# Mutating a minibinder against a Bacteroidota/Chlorobiota acyltransferase

The target is an acyltransferase from the Bacteroidota/Chlorobiota group.

Target sequence: MDEGVFISQHCTVSGTVHIGRNTLIGGFVTIIDGNHVFSDSASPVKTQGGVQKPIDIGEDVWIGTNSVILQGVRIGDHAVVAANATVTKDVPDWAVVAGTPARVIRDRREEA

Starting binder: SDRITLERVTMTASDSREVNRMIREIRALARQLGKSKRIRLEKKNFIAIKEPDGTIIIRRRDQ

In silico complex, binder last:
């Protein structure tokens, strides 16, 4: 009965995120599914509305502590996001990503 | 099938414990009542809804 999702402390989701089974979300992870529109310079940014794109996190993913996941990102099954990463683009299945902005540093299957 | 959906959730450490407990609790209820049933679980700070397709939606209560 241990096949669930675990979401650690101090995470923030500012919209909608979908999370697959057996995924671990580290502490202090920020998941942002929207940006404000700011094209009208004559109005405050907060009054111009926003764009929402849900974030999709697959199964058996590990999101390292203190990472940021931006709008519309799909994180593939079995991926690893290293601690302190900023994920701005889709992460392939089995990829290990790290950095700010995050980049693929290896395929999880290559070292197994 | 066993997807979790979070909607506009900011969590303290205690919120994390509440959310993780709610996920376990609503899954146990689904086993007892039928996996194809829609189930709504309301707690002080959060609501969990299990849809017939197995998706569990977690959102903070409006208070």
């Amino acid at each position: 009965m241990d096949e669930g999702v675990f979401i650690s402390q101090h995470c923030t989701v500012s919209g909608t995120v979908h999370i697959g089974r057996n995924t671990l979300i580290g502490g202090f992870v920020t998941i942002i599914d929207g940006n404000h529109v700011f094209s009208d310079s004559a109005s405050p940014v907060k009054t111009q509305g926003g764009v929402q794109k849900p974030i999709d996190i697959g199964e058996d993913v590990w999101i390292g502590t203190n990472s940021v996941i931006l709008q519309g990102v799909r994180i593939g099954d079995h991926a690893v996001v290293a601690a302190n990463a900023t994920v701005t683009k889709d992460v392939p299945d089995w990829a290990v990503v790290a950095g700010t902005p995050a980049r693929v540093i290896r395929d999880r299957r290559e070292e197994a | 099938s066993d997807r979790i959906t979070l909607e506009r959730v900011t969590m303290t450490a205690s919120d994390s414990r509440e959310v993780n407990r709610m996920i376990r609790e609503i899954r146990a209820l689904a086993r007892q009542l039928g996996k194809s049933k829609r189930i709504r679980l309301e707690k002080k700070n959060f609501i969990a809804i299990k849809e017939p397709d197995g998706t569990i939606i977690i959102r903070r209560r409006d208070q």

All structures and binding effects described here are predicted by computation, and none has been measured.

## Variant 1

Mutating the binder with R3→H, T5→H and L6→V is computed to be unfavorable. No reliable pose emerges, so the starting binder remains the working design. Its R3 forms a salt bridge with target D56, T5 hydrogen-bonds to target H18, and L6 nestles against target I7, V13, V17 and I19. The shorter valine may underfill that hydrophobic patch.

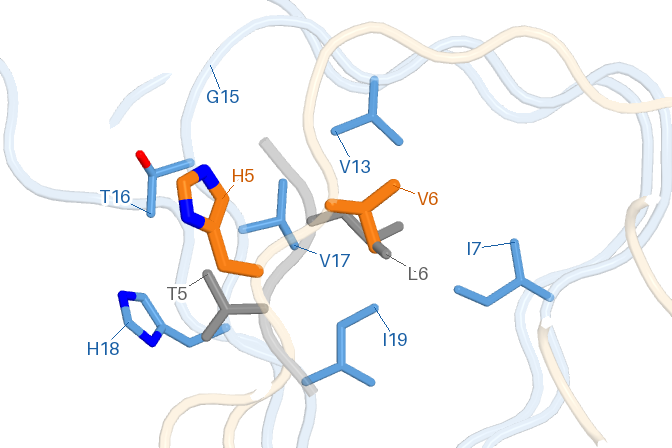
L6→V and T5→H near target I7, V13 and V17–I19, with old side chains gray, new ones orange and target residues blue. The close-ups each come from a single predicted structure, whose polar contacts are dashed; the text follows the consensus of the predictions, so the two can differ.

## Variant 2

R8→N with M11→L is computed to be favorable and becomes the working design. Binder N8 keeps arginine's backbone pairing with target G15 and adds a side-chain hydrogen bond to that backbone, possibly steadying the loop. Binder L11 gives up methionine's packing on target I7 but stays paired with target H10 and C11, while binder V9 gains packing on target V13.

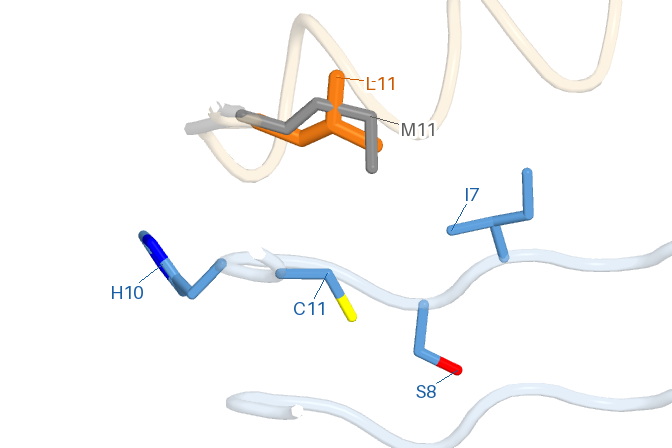
M11→L beside target I7, S8, H10 and C11.

## Variant 3

The combination T10→N, T12→S and L29→E is computed to be roughly neutral and is not kept. Binder position 10 trades packing on target T12 for a hydrogen bond, apparently an even exchange. Binder position 12 only grazes the target, and 29 makes no lasting contact.

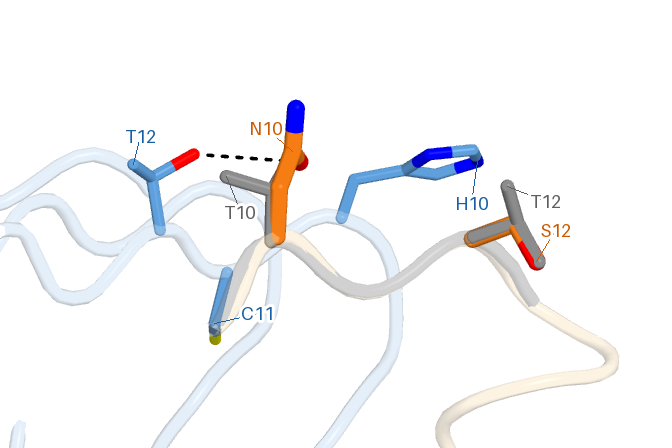
T10→N and T12→S beside target H10, C11 and T12.

## Variant 4

Together, I4→V and V19→A are computed to be strongly unfavorable. The complex is too uncertain to show new contacts. In the working design, binder I4 rests on target V5 and pairs with the target I19 backbone, while binder V19, in the first helix, skims target I7. Trimming both may remove too much hydrophobic bulk.

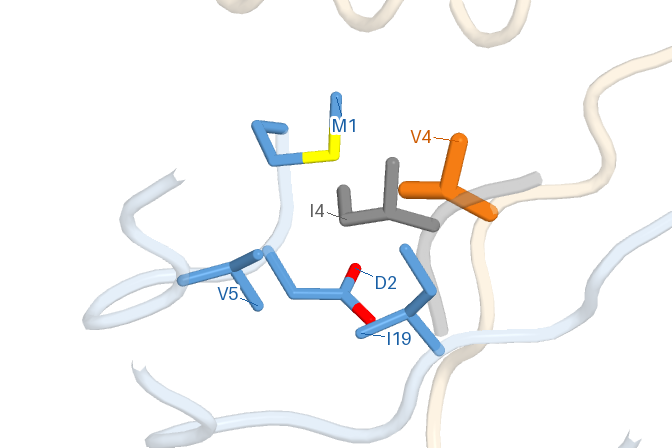
I4→V near target V5 and I19.

## Variant 5

L6→D, N8→Q and R24→K give a variant computed to be strongly unfavorable, with no dependable pose. Aspartate at binder position 6 would push a charge into the target's hydrophobic patch, the likeliest cause. The longer glutamine could also miss the target G15 backbone. Binder R24 only brushes target D2 beforehand.

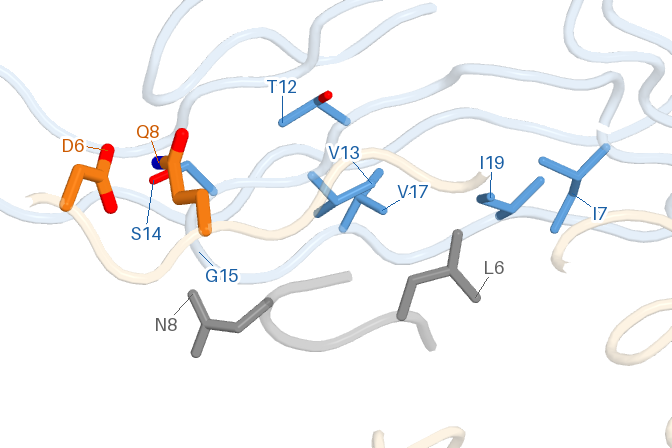
N8→Q and L6→D laid onto the earlier design's pose, near target I7, V13, G15 and V17.

## Variant 6

The set I4→L, T10→N, L11→M and K43→T is computed to be unfavorable, and its placement is unresolved. Binder N10 and M11 have each been tolerated before, and K43 has no stable target contact. Suspicion falls on binder position 4, where leucine lacks the beta-branching that suits a strand.

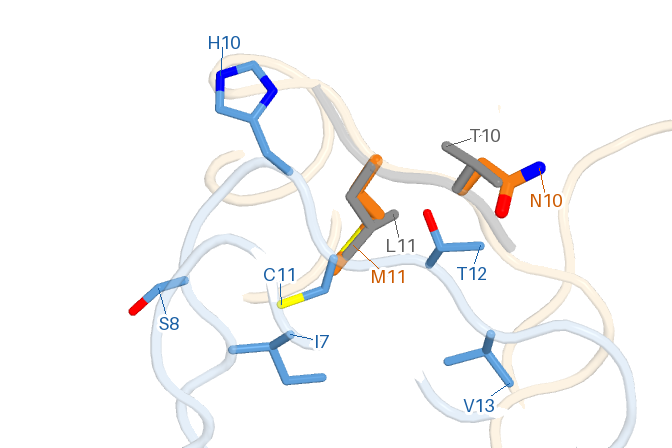
L11→M and T10→N near target I7 and H10–V13.

## Variant 7

Combining D2→G, R3→F and V9→L is computed to be strongly unfavorable. No trustworthy complex results. Phenylalanine cannot reproduce binder R3's salt bridge with target D56, leucine may fit target V13 less neatly than binder V9 does, and glycine could loosen the binder's tip.

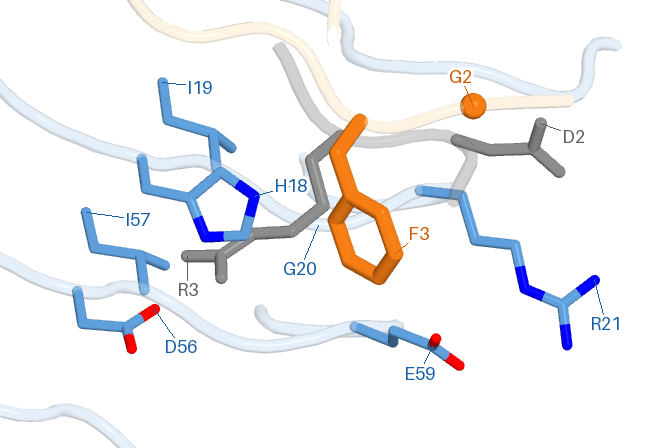
R3→F and D2→G near target H18–R21 and D56.

## Variant 8

N8→R, T10→N, L11→M and V19→I are computed to be strongly unfavorable as a group, leaving the pose uncertain. Two mutations undo variant 2, removing the asparagine that bonds to target G15. Binder position 19 changes again too, so this helix site near target I7 may be sensitive to size.

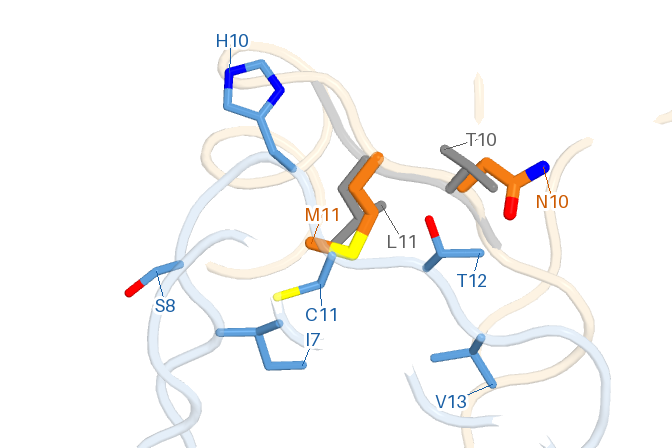
L11→M and T10→N near target I7, S8 and H10–V13.

## Variant 9

A variant carrying I4→L, E7→Q, T10→D and N20→Q is computed to be unfavorable and lacks a credible pose. Binder N20 normally lies against target F6 and hydrogen-bonds to the target I7 backbone, a geometry glutamine may overshoot. Leucine at 4 is again suspect, and aspartate may weaken the strand beside target T12.

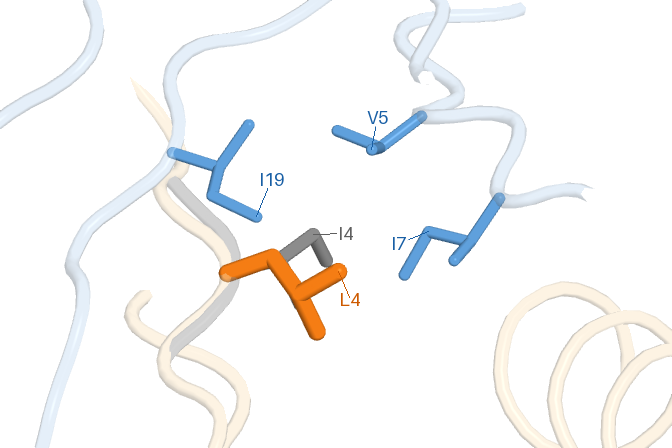
I4→L beside target V5, I7 and I19.

## Variant 10

The pair I4→M and E7→K is computed to be strongly unfavorable, with no settled binding mode. Binder E7 only skims target G15 and T16, whereas I4 belongs to the paired strand. Flexible methionine, which may sit poorly on target V5, is the more plausible cause.

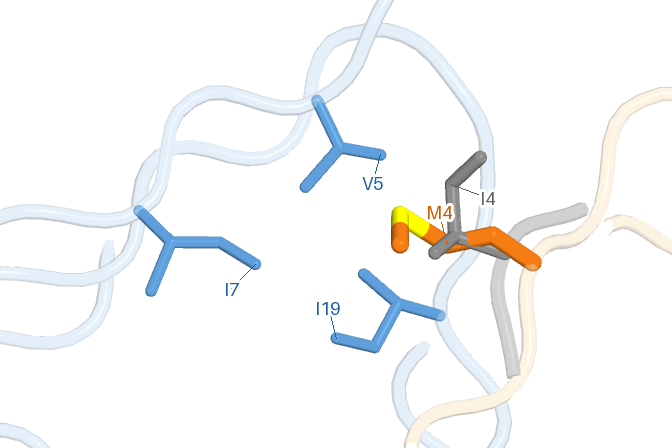
I4→M beside target V5, I7 and I19.

## Variant 11

I4→V with S16→A is computed to be favorable, and both join the working design. Binder V4, still beta-branched, preserves the contacts with target V5 and I19, which points toward V19→A as the problem in variant 4. Binder A16 loses serine's hydrogen bond to the target I7 backbone but still meets target Q9. Alanine's preference for helices may compensate, though neither mutation is tested alone.

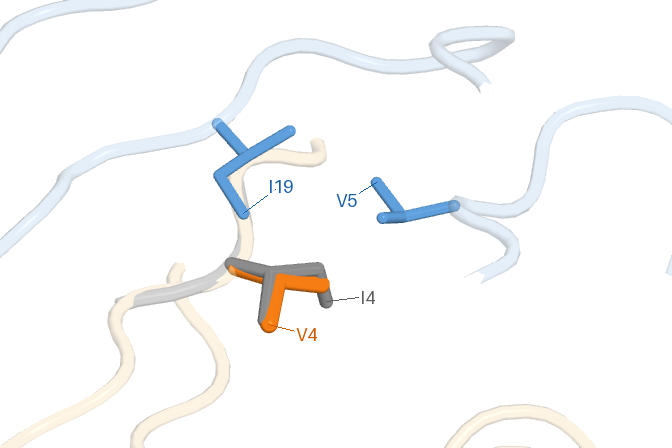
I4→V beside target V5 and I19.

## Variant 12

Introducing R3→E and R24→Q is computed to be unfavorable. Binder R3 now lies on target H18, and glutamate loses that packing, perhaps also being repelled by target D56. Binder Q24 only grazes target E3, and a new hydrogen bond from binder R27 to that residue's backbone does not rescue the variant.

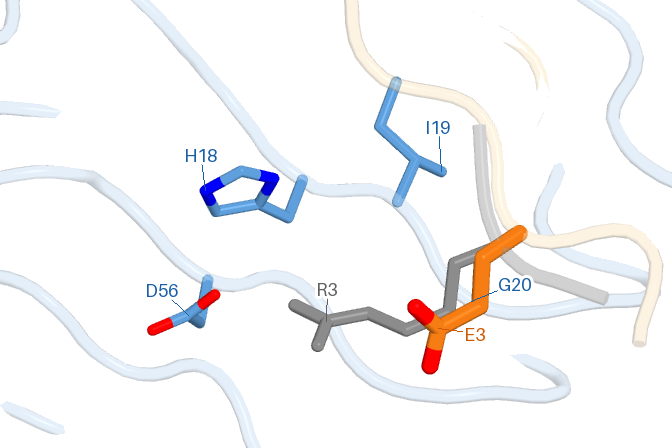
R3→E near target H18, I19, G20 and D56.

## Variant 13

L6→V, L11→E and A13→R are together computed to be strongly unfavorable, and no convincing pose remains. Valine again shortens the binder's main hydrophobic anchor. Glutamate brings charge to the strand paired with target H10 and C11, and arginine may crowd target Q9, where binder A13 sits.

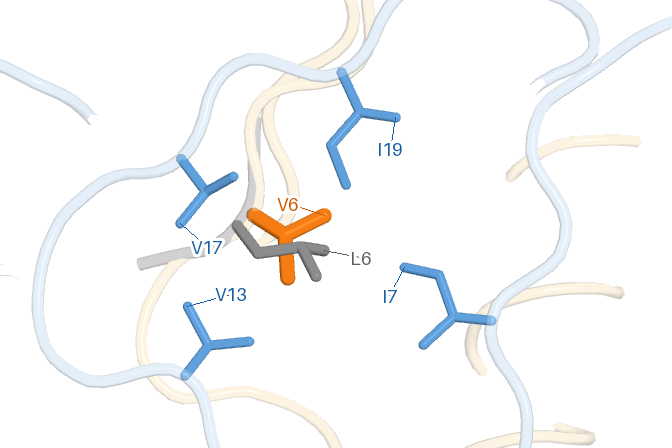
L6→V facing target I7, V13, V17 and I19.

## Variant 14

The trio E7→K, T12→S and F46→H is computed to be favorable and is carried forward. Binder K7 packs against target T16, which glutamate only skimmed, plausibly using its long aliphatic stem. Binder S12 remains marginal and H46 has no lasting target contact. Lysine's acceptance here further implicates I4→M in variant 10.

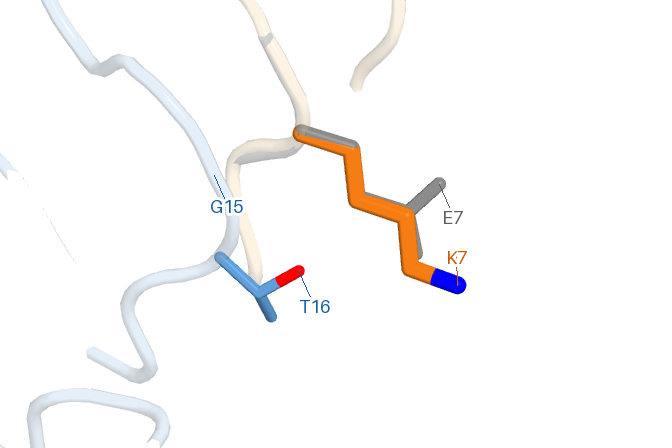
E7→K beside target G15 and T16.

## Variant 15

Applying D2→E, L6→R, K7→R and L11→A is computed to be strongly unfavorable, without a well-defined complex. As in variant 5, a charge at binder position 6 would face four hydrophobic target side chains, probably the main cost. Alanine also strips bulk from the binder strand beside target C11.

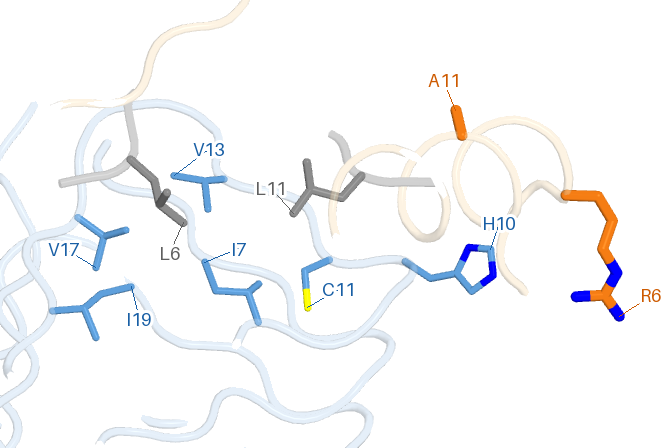
L6→R and L11→A laid onto the earlier design's pose, near target I7, C11, V13, V17 and I19.

## Variant 16

D2→E plus A16→Y is computed to be strongly unfavorable. Binder E2 stays peripheral, while Y16 spreads across target F6, S8 and Q9, and binder L11 reaches target I7. However, binder V9 loses its packing on target V13, and binder A13 its packing on target Q9. The large ring seems to wedge the helix and neighboring strand out of position.

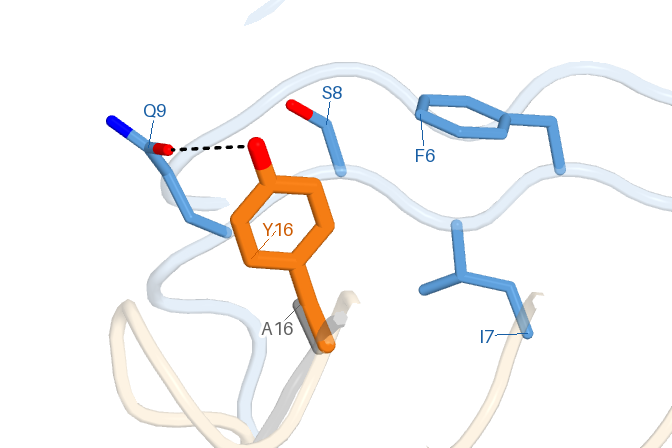
A16→Y against target F6, I7, S8 and Q9.

## Variant 17

With K7→Q, T10→N and L11→M, the change is computed to be unfavorable. Binder N10 gains a hydrogen bond to target T12 and M11 packs on target I7, but Q7 loses lysine's hold on target T16. That loss may outweigh the additions, although these contacts do not settle the cause.

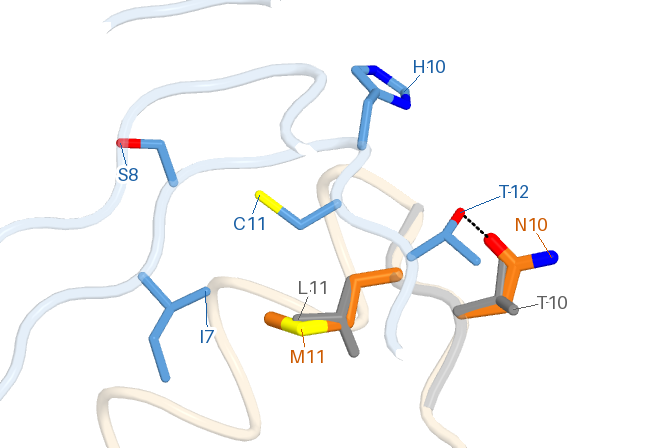
L11→M and T10→N near target I7 and H10–T12.

## Variant 18

R3→K, V9→I, L11→V and I23→T are jointly computed to be strongly unfavorable. With no reliable pose, the cause stays open. Lysine lacks the flat arginine group that may suit target H18, and isoleucine could crowd target V13. The other two mutations reduce the binder's hydrophobic bulk, including at helix position 23 near target V5 and I7.

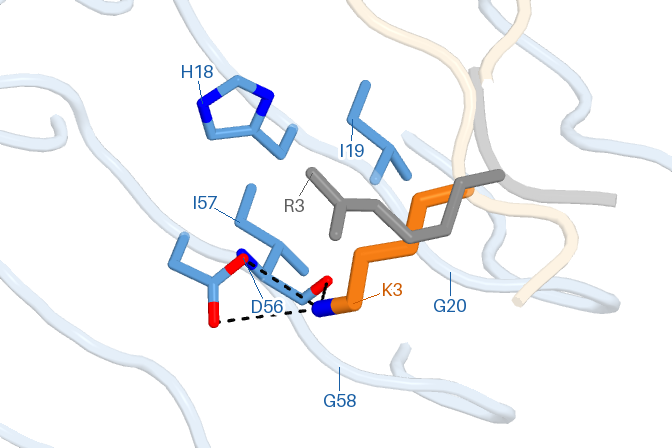
R3→K near target H18, I19, G20 and D56.

## Variant 19

D2→N, R27→E, K35→E and T55→E are computed to be favorable together and enter the working design. Binder S1 gains hydrogen bonds to target D2, perhaps because removing the binder's adjacent negative charge eases its approach. Binder R3 no longer packs on target H18. The three glutamates make little or no target contact, so the interface does not explain their role.

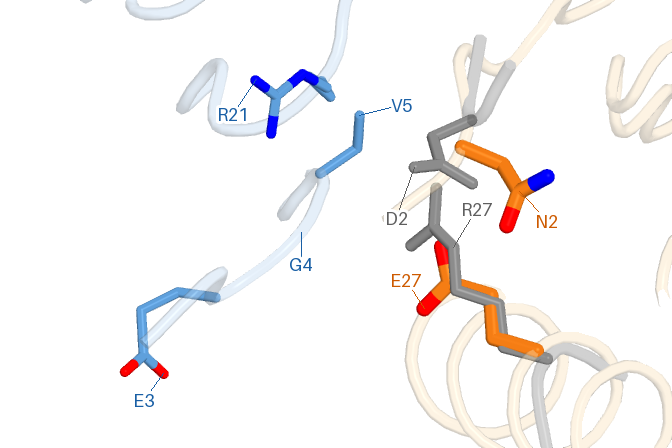
D2→N and R27→E near target E3, G4, V5 and R21.

## The resulting design

Variant 19 is the best overall. It is computed to be far more favorable than the starting binder and has a confidently predicted interface. It carries D2→N, I4→V, E7→K, R8→N, M11→L, T12→S, S16→A, R27→E, K35→E, F46→H and T55→E.

Final binder: SNRVTLKNVTLSASDAREVNRMIREIEALARQLGESKRIRLEKKNHIAIKEPDGEIIIRRRDQ

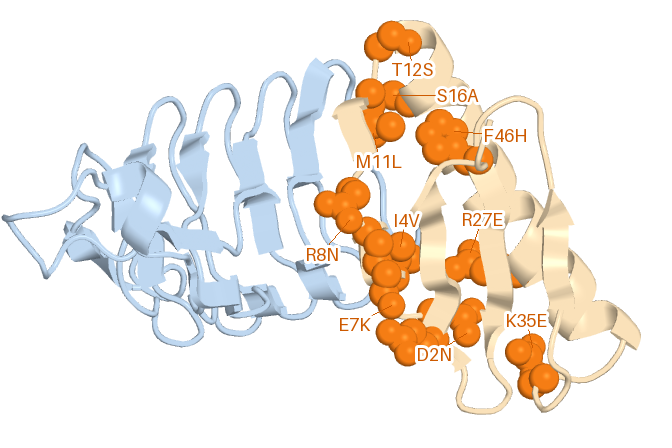
The final complex, with the target pale blue, the binder pale orange and side chains that differ from the start as orange spheres.

## What this target wants

The predictions favor a binder that pairs its backbone along the target's strands: binder positions 4, 6, 8, 9 and 11 meet target I19, V17, G15, V13 and H10/C11, respectively. Leucine at binder position 6 covers the hydrophobic patch of target I7, V13, V17 and I19, supported by beta-branched valines at 4 and 9. The favored strand and loop residues also include threonine at 5 for target H18, lysine at 7 for target T16, asparagine at 8 for the target G15 backbone, and leucine at 11.

On the binder's helix, the predictions favor small residues at 13 and 16 against target Q9. They also retain N20 against target F6 and I7, and R24, which ends up hydrogen-bonding to the backbone of target E3 and V5.

Because mutations come in groups, individual preferences remain inferences. The patterns to avoid are charge or a shorter side chain at binder position 6, leucine or methionine at 4, a bulky ring at 16, and replacement of R3, V9 or V19. Extra contacts appear to help only when they leave the existing strand and helix packing intact.